Interviewer: The target is an Hpt domain-containing protein from Nitratireductor: MSETIERRLFDLIQLERQTLGDKMLEREVLQLFLQQISDIQTGIAAADDRVRREMAHALAGSARALGAHALADAAARIETGRQEAADLEALIEAARQTRHLVEMRAASS

The starting nanobody, numbered sequentially along its chain, is: QVQLQESGGGLVQAGGSLRLSCAVSGITVSIFAMYWYRQAPGKQRELVAIIQRNGSTEYADSAKGRFTISRDNTKNTVYLQMDNLKPEDTAVYYCNAGRGTKEYWGQGTQVTVSS

Predicted structure:
Amino acid sequence: MSETIERRLFDLIQLERQTLGDKMLEREVLQLFLQQISDIQTGIAAADDRVRREMAHALAGSARALGAHALADAAARIETGRQEAADLEALIEAARQTRHLVEMRAASS
Amino acid sequence: QVQLQESGGGLVQAGGSLRLSCAVSGITVSIFAMYWYRQAPGKQRELVAIIQRNGSTEYADSAKGRFTISRDNTKNTVYLQMDNLKPEDTAVYYCNAGRGTKEYWGQGTQVTVSS
């Protein structure tokens, strides 16, 4: 019953661990992550299956490392699953929700 | 064609309550994820609350326990009940609807909490 937007979508404790508390590094990795999220939002639906899996694989790794677990889970389903339309919609939604939190953190860093 | 219209903002003393409404036309709220955001002057817009298509709700740390998002599908309207308001809750509050690549924003309603 303690779940919040932050805990599900963007775990800041894990982010700090991954970036070793280095604010400059954090800002740089979050900016790259935001570009990756944007590429998913604008391009994954039009991509063929191979490209979708490659994009999803890269995003899942980045998202998991940076504490964006809901986004990582959605991307993993595209990478390994068969239900493309519903899974793609879920990925795009998770990307929208996560992007807003990442933008807020990047601006404060 | 799609309109999200917030209302219910105003001036309130700390510890008080307000209920914001987001009246929606042009889309059906029950098939969108609905959001409340806020933006204080000079700050980035922040996500405050989500009500998912299946009705589940989530809140930012700053809002948990004080704010309640809800919706009335028959009125096509989303609400944010804000209790125990603090001066740091002062902001323009925006309603947002999202489904896949579709995203719609309201114009915002001002909430001012005086100490």
């Amino acid at each position: 019953m303690s779940e919040t937007i932050e805990r599900r979508l963007f775990d800041l404790i894990q982010l700090e661990r991954q970036t070793l508390g280095d604010k400059m590094l954090e800002r740089e990795v979050l900016q790259l992550f935001l570009q990756q999220i944007s590429d998913i939002q604008t391009g994954i639906a039009a991509a063929d299956d191979r490209v979708r899996r490659e994009m999803a694989h890269a995003l899942a790794g980045s998202a998991r490392a940076l504490g964006a677990h809901a986004l990582a889970d959605a991307a993993a389903r595209i990478e390994t699953g068969r239900q493309e339309a519903a899974d793609l919609e879920a990925l795009i939604e998770a990307a929208r929700q996560t992007r807003h939190l990442v933008e807020m953190r990047a601006a404060s860093s | 064609q799609v309109q999200l219209q917030e209302s219910g903002g105003g001036l309130v003393q700390a510890g008080g309550s307000l209920r914001l409404s987001c009246a929606v036309s042009g889309i059906t709220v029950s098939i969108f994820a609905m959001y409340w955001y806020r933006q204080a002057p000079g700050k980035q817009r922040e996500l405050v609350a989500i009500i998912q298509r299946n009705g589940s709700t989530e809140y930012a740390d700053s809002a948990k326990g004080r704010f309640t998002i809800s919706r009335d599908n028959t009125k096509n309207t989303v609400y944010l009940q804000m209790d125990n308001l603090k001066p740091e809750d002062t902001a323009v509050y925006y309603c947002n609807a999202g489904r896949g690549t579709k995203e719609y924003w309201g114009q915002g309603t001002q909430v001012t909490v005086s100490s």

All structures and binding outcomes here are computed, not measured.

Is there any predicted benefit from swapping the binder's arginine 53 to methionine, tyrosine 59 to glycine and threonine 101 to serine?

Designer: None, they're a liability, and no reliable pose emerges. Methionine can't keep Arg53's salt bridge to target Glu89, and glycine may loosen the backbone that hydrogen-bonds to target Ile5. The effects can't be separated.

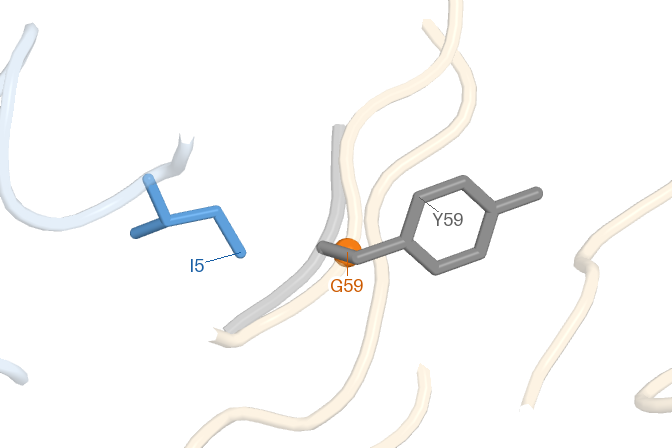
Tyrosine 59 to glycine near target Ile5, overlaid on the earlier pose, with the old side chain gray, the new orange and the target blue. Dashes in these pictures mark polar contacts in a single prediction; the text counts only contacts that most of the models share.

Interviewer: Glycine 98 to glutamate, arginine 99 to histidine and glutamate 103 to threonine: gain, loss or wash?

Designer: A predicted loss, with the placement uncertain. These CDR3 swaps remove the charges that paired binder Arg99 with target Glu89 and binder Glu103 with target Arg96, which may explain it.

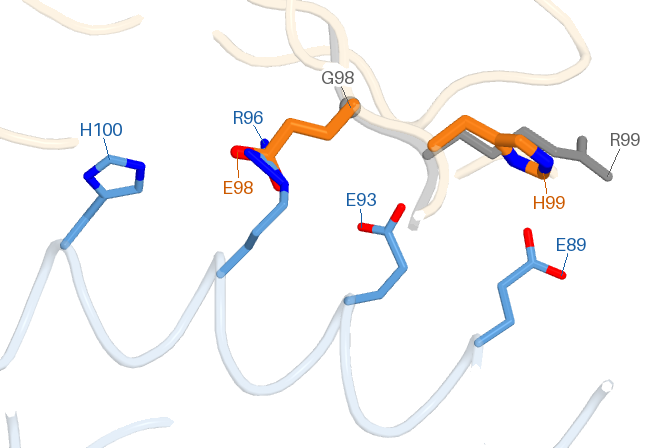
Glycine 98 to glutamate and arginine 99 to histidine, overlaid near target Glu89, Glu93 and Arg96.

Interviewer: Do tyrosine 59 to asparagine and threonine 101 to aspartate do anything to binding?

Designer: Not really, they're predicted to be neutral, so we keep the starting design. Asn59 retains the hydrogen bond to target Ile5, which runs between backbones and needs no aromatic ring. Asp101, like the threonine, only brushes target Ile92.

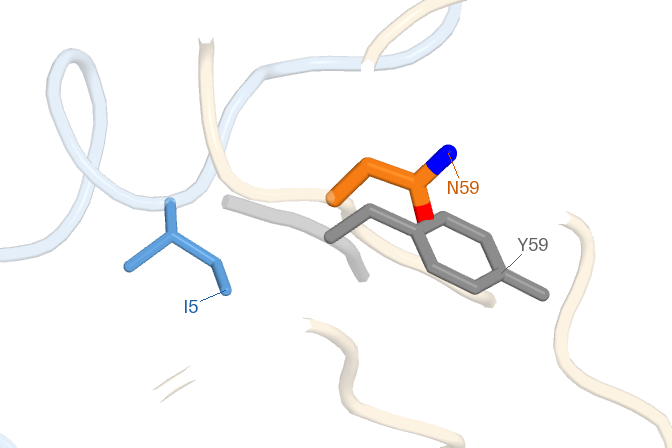
Tyrosine 59 to asparagine beside target Ile5.

Interviewer: If I drop glycine 98 to aspartate with glycine 100 to arginine, do I miss a better binder?

Designer: No, predicted binding declines, and no dependable pose appears. Gly100's backbone hydrogen-bonded to target Glu93. Replacing two glycines with charged residues may crowd the loop or restrict its shape.

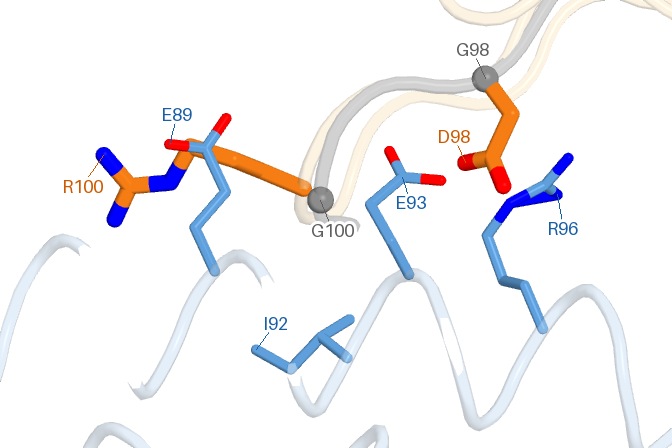
Glycine 98 to aspartate and glycine 100 to arginine, overlaid near target Glu93 and Arg96.

Interviewer: Does threonine 101 to alanine raise, lower or preserve binding?

Designer: It raises predicted binding greatly, giving the best design so far. Ala101 still only grazes target Ile92, but binder Gly100's backbone hydrogen bond moves from target Glu93 to Arg96. Binder Gln44 also gains contact with target Met104, while binder Tyr35 packs less against target Arg96. Perhaps the smaller side chain lets CDR3 settle better.

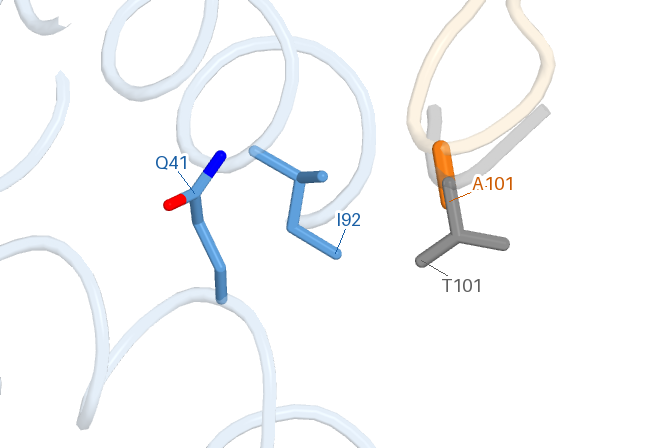
Threonine 101 to alanine near target Gln41 and Ile92.

Interviewer: Do glycine 100 to alanine, alanine 101 to isoleucine and glutamate 103 to glutamine tighten or loosen the modelled complex?

Designer: They loosen it greatly, leaving the pose unresolved. The loop gains bulk, and neutral glutamine can't keep the salt bridge to target Arg96. Either could matter.

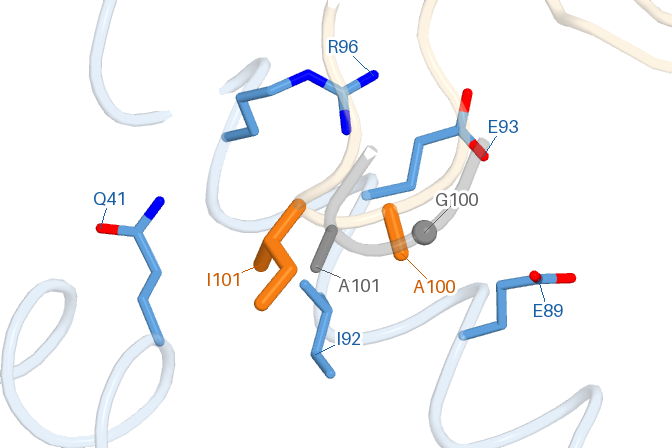
Glycine 100 to alanine and alanine 101 to isoleucine, overlaid near target Ile92, Glu93 and Arg96.

Interviewer: Any benefit from glutamate 58 to phenylalanine, arginine 99 to phenylalanine and glutamate 103 to aspartate?

Designer: None. They're a large predicted liability, without a trustworthy pose. The phenylalanines can't form the salt bridges to target Arg8 and Glu89, and the shorter aspartate may struggle to reach target Arg96.

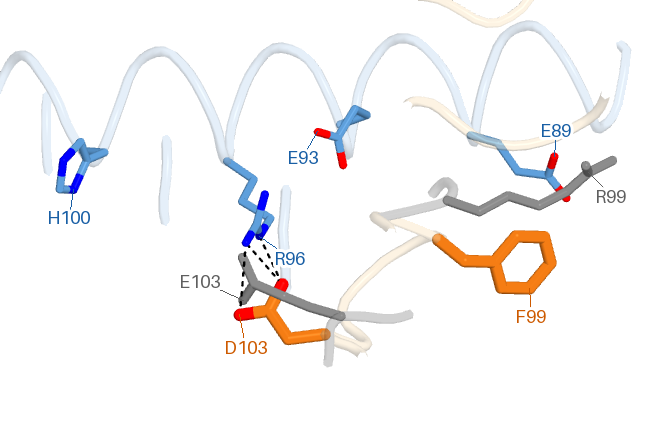
Arginine 99 to phenylalanine and glutamate 103 to aspartate near target Glu89 and Arg96.

Interviewer: Quick check on asparagine 96 to glutamine: gain, loss or wash?

Designer: A predicted loss. Binder Asn96 had no steady contact, and the longer glutamine only brushes target Arg96. The contacts don't explain the decline.

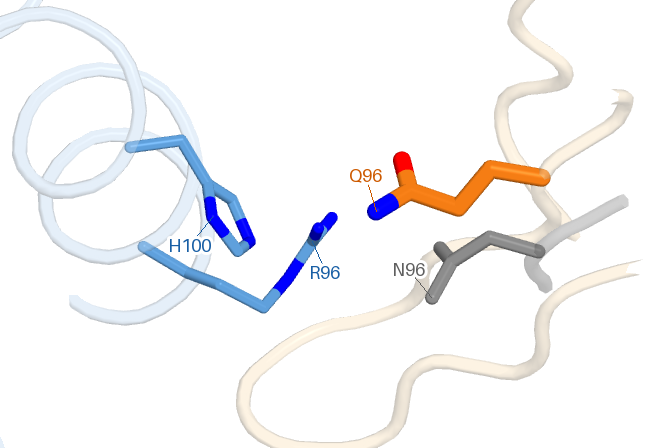
Asparagine 96 to glutamine near target Arg96 and His100.

Interviewer: Do tyrosine 35 to phenylalanine, glutamate 58 to aspartate and glycine 100 to serine affect binding at all?

Designer: Yes, they weaken predicted binding sharply, and the placement becomes uncertain. In CDR1, Tyr35 hydrogen-bonded to target Arg96 and Gln97, and phenylalanine lacks its hydroxyl. Shortening the acid facing target Arg8 or stiffening CDR3 could also contribute.

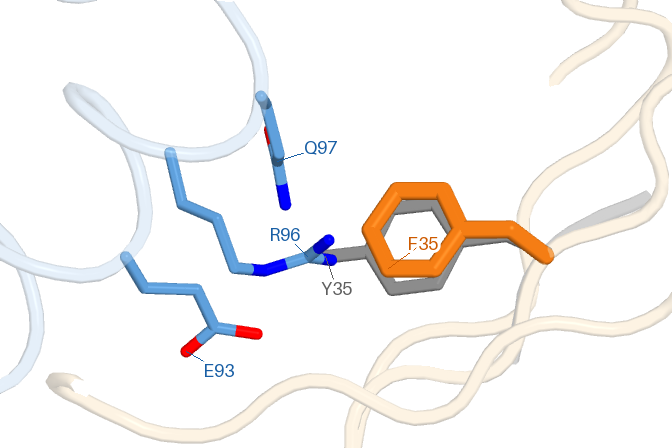
Tyrosine 35 to phenylalanine near target Glu93, Arg96 and Gln97.

Interviewer: Would skipping alanine 33 to proline with arginine 53 to threonine mean missing a better binder?

Designer: No, predicted binding falls steeply, with no convincing pose. The original residues only lightly touched target Glu93 and Glu89, respectively. Proline may distort CDR1, and threonine removes a positive charge near those acids.

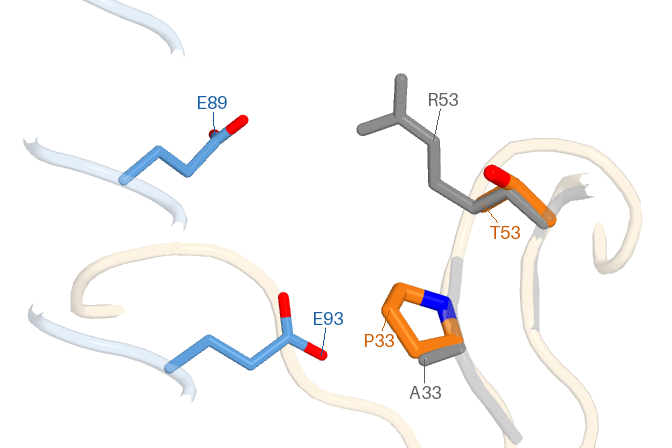
Alanine 33 to proline and arginine 53 to threonine, overlaid near target Glu89 and Glu93.

Interviewer: Do tyrosine 35 to threonine, glutamate 58 to histidine and arginine 99 to methionine raise, lower or preserve binding?

Designer: They lower predicted binding greatly, and the pose is unreliable. The side chains that bonded to target Gln97, Arg8 and Glu89 all change together, so no single swap takes the blame.

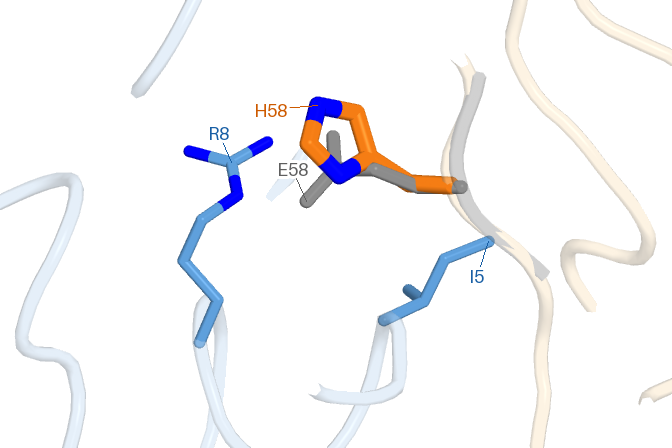
Glutamate 58 to histidine, overlaid near target Ile5 and Arg8.

Interviewer: In the model, do glutamate 58 to leucine and asparagine 96 to glutamine tighten or loosen the complex?

Designer: They tighten it, and this becomes the best design so far. Leu58 in CDR2 gives up the salt bridge but packs against target Arg8 and Glu3, plausibly along their nonpolar stems. Binder Gln96 only skims target Arg96 and His100. Since that swap hurt alone, leucine probably supplies the gain.

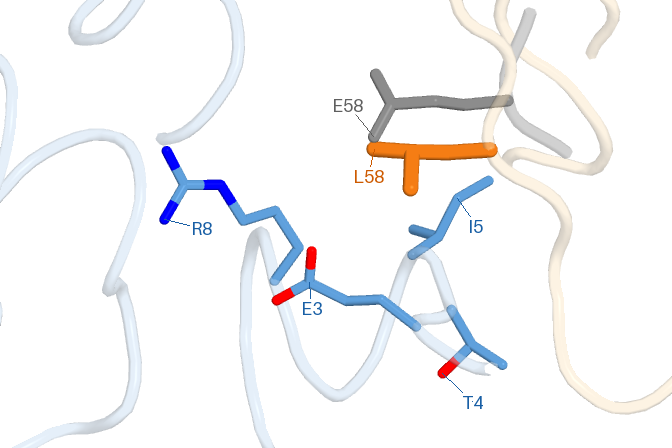
Glutamate 58 to leucine near target Glu3, Ile5 and Arg8.

Interviewer: Any predicted benefit from serine 56 to asparagine?

Designer: No benefit, no harm, so it isn't adopted here. Neither residue makes steady contact with the target from this CDR2 position.

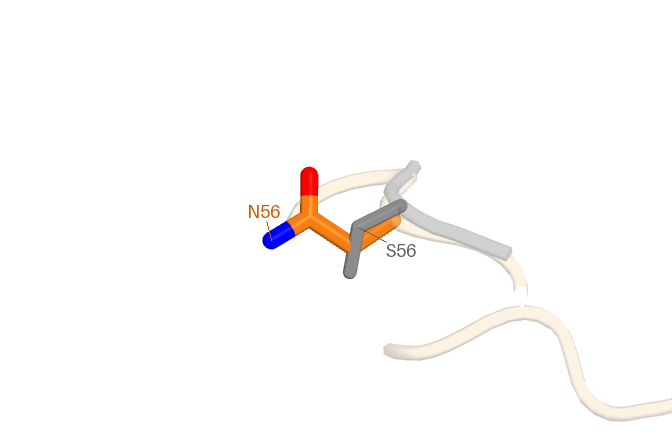
Serine 56 to asparagine, with no target residue close enough to draw.

Interviewer: Tyrosine 35 to leucine, serine 56 to asparagine and glutamine 96 back to asparagine: gain, loss or wash?

Designer: A predicted gain, and all three carry into the best design so far. Leu35 loses the hydrogen bond to target Gln97, but binder Gln52 now makes one, and binder Ala33 packs against target Glu93. Binder Asn96 hydrogen-bonds to target Arg96, while binder Gly100 stops doing so. Asn56 still makes no steady contact. Restoring Asn96 plausibly helps, but leucine's share is unknown.

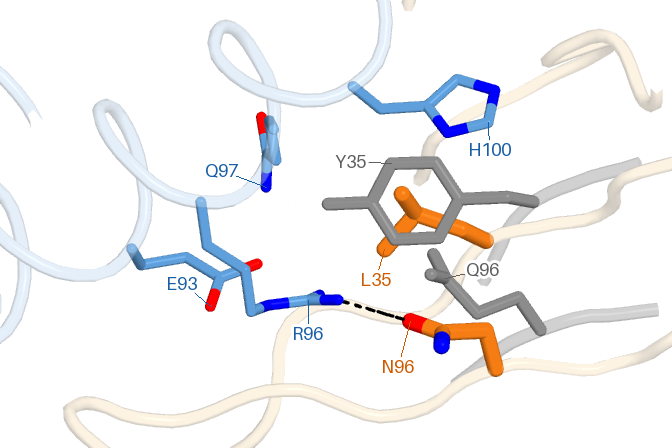
Tyrosine 35 to leucine and glutamine 96 to asparagine near target Glu93, Arg96 and Gln97.

Interviewer: Do leucine 35 to phenylalanine, isoleucine 50 to valine and glutamate 103 to lysine do anything to binding?

Designer: Yes, they weaken predicted binding greatly, and no clear pose emerges. Lysine puts a positive charge where glutamate paired with target Arg96. Valine may cover target Ile5 less well, and phenylalanine adds bulk near target Gln97.

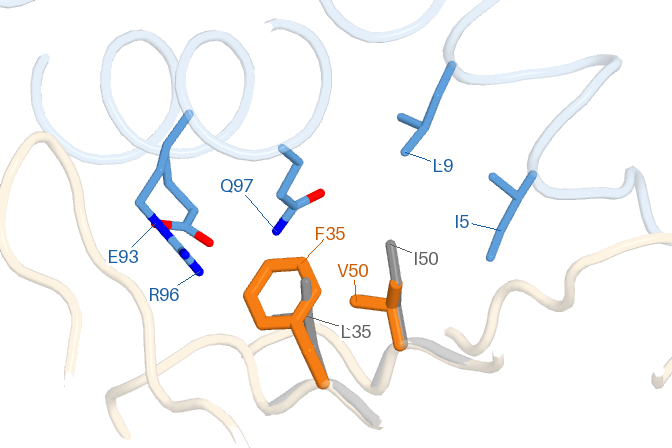
Leucine 35 to phenylalanine and isoleucine 50 to valine, overlaid near target Ile5 and Gln97.

Interviewer: I'm tempted to drop asparagine 96 to alanine. Would I miss a better binder?

Designer: No, predicted binding drops sharply. The hydrogen bond to target Arg96 disappears and the binder takes a different pose, with Ala96 just grazing target Met24. Together with the glutamine result, this suggests that both asparagine's amide and its length matter.

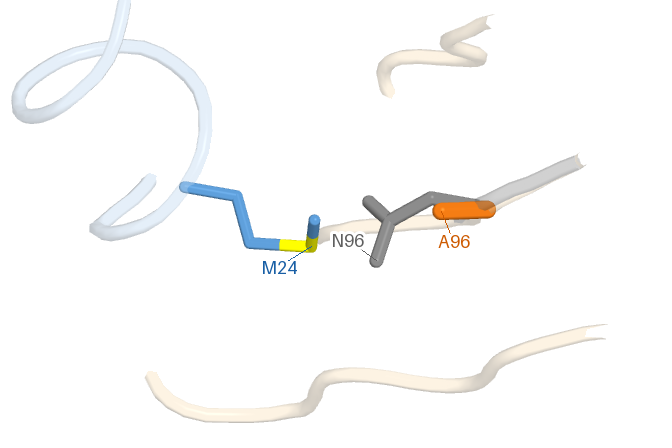
Asparagine 96 to alanine near target Met24, with the old binder overlaid on the new pose.

Interviewer: Do leucine 35 to valine, isoleucine 50 to glutamine and tyrosine 59 to phenylalanine raise, lower or preserve binding?

Designer: They lower predicted binding greatly, leaving the placement in doubt. Polar glutamine may suit target Ile5 poorly, though it isn't tested alone. Leu35 made only light contacts, and phenylalanine could in principle keep Tyr59's backbone bond.

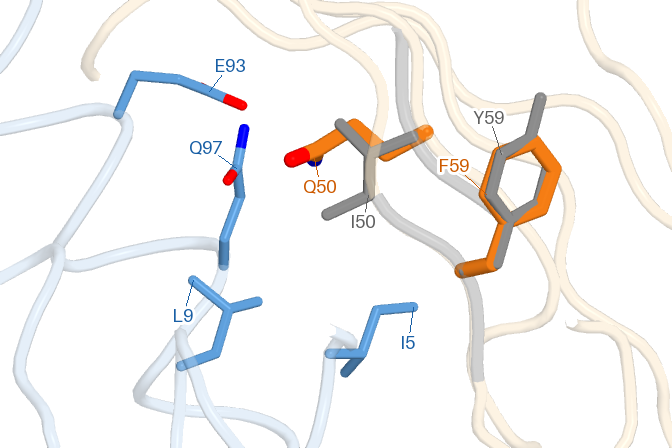
Isoleucine 50 to glutamine and tyrosine 59 to phenylalanine, overlaid near target Ile5 and Leu9.

Interviewer: Which design comes out best overall?

Designer: The one with tyrosine 35 to leucine, serine 56 to asparagine, glutamate 58 to leucine and threonine 101 to alanine. It is predicted to bind far better than the start, with a confidently modelled interface.

Its sequence is: QVQLQESGGGLVQAGGSLRLSCAVSGITVSIFAMLWYRQAPGKQRELVAIIQRNGNTLYADSAKGRFTISRDNTKNTVYLQMDNLKPEDTAVYYCNAGRGAKEYWGQGTQVTVSS

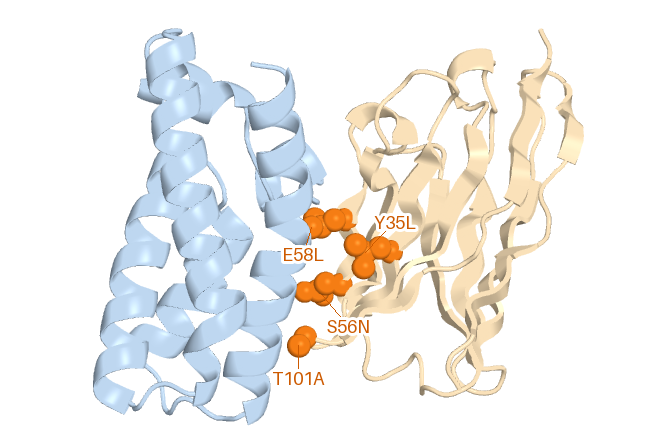
The final complex, with the target pale blue, the binder pale orange and the changed side chains as orange spheres.

Interviewer: What does this target want from a binder?

Designer: Near the target's N-terminus, the predictions favor nonpolar packing: binder Leu47 and Ile50 against target Ile5, and binder Leu58 against target Glu3, Arg8 and Leu9. Binder residue 59 contributes through its backbone, and binder Asp61 and Lys64 add hydrogen bonds nearby.

Along the target's C-terminal helix, they favor matched polar groups: binder Arg53 and Arg99 for target Glu89, binder Asn96 and Glu103 for target Arg96, and binder Gln52 for target Gln97. Binder Ala33, Tyr37 and Gln44 pack against target Glu93, His100 and Met104, respectively. In CDR3, alanine is preferred at 101.

Avoid glutamine or alanine at binder position 96. Replacing the binder's Gly98, Gly100, Ile50 or the charged partners of target Glu89 and Arg96 also looks unfavorable, though that evidence comes only from combined swaps.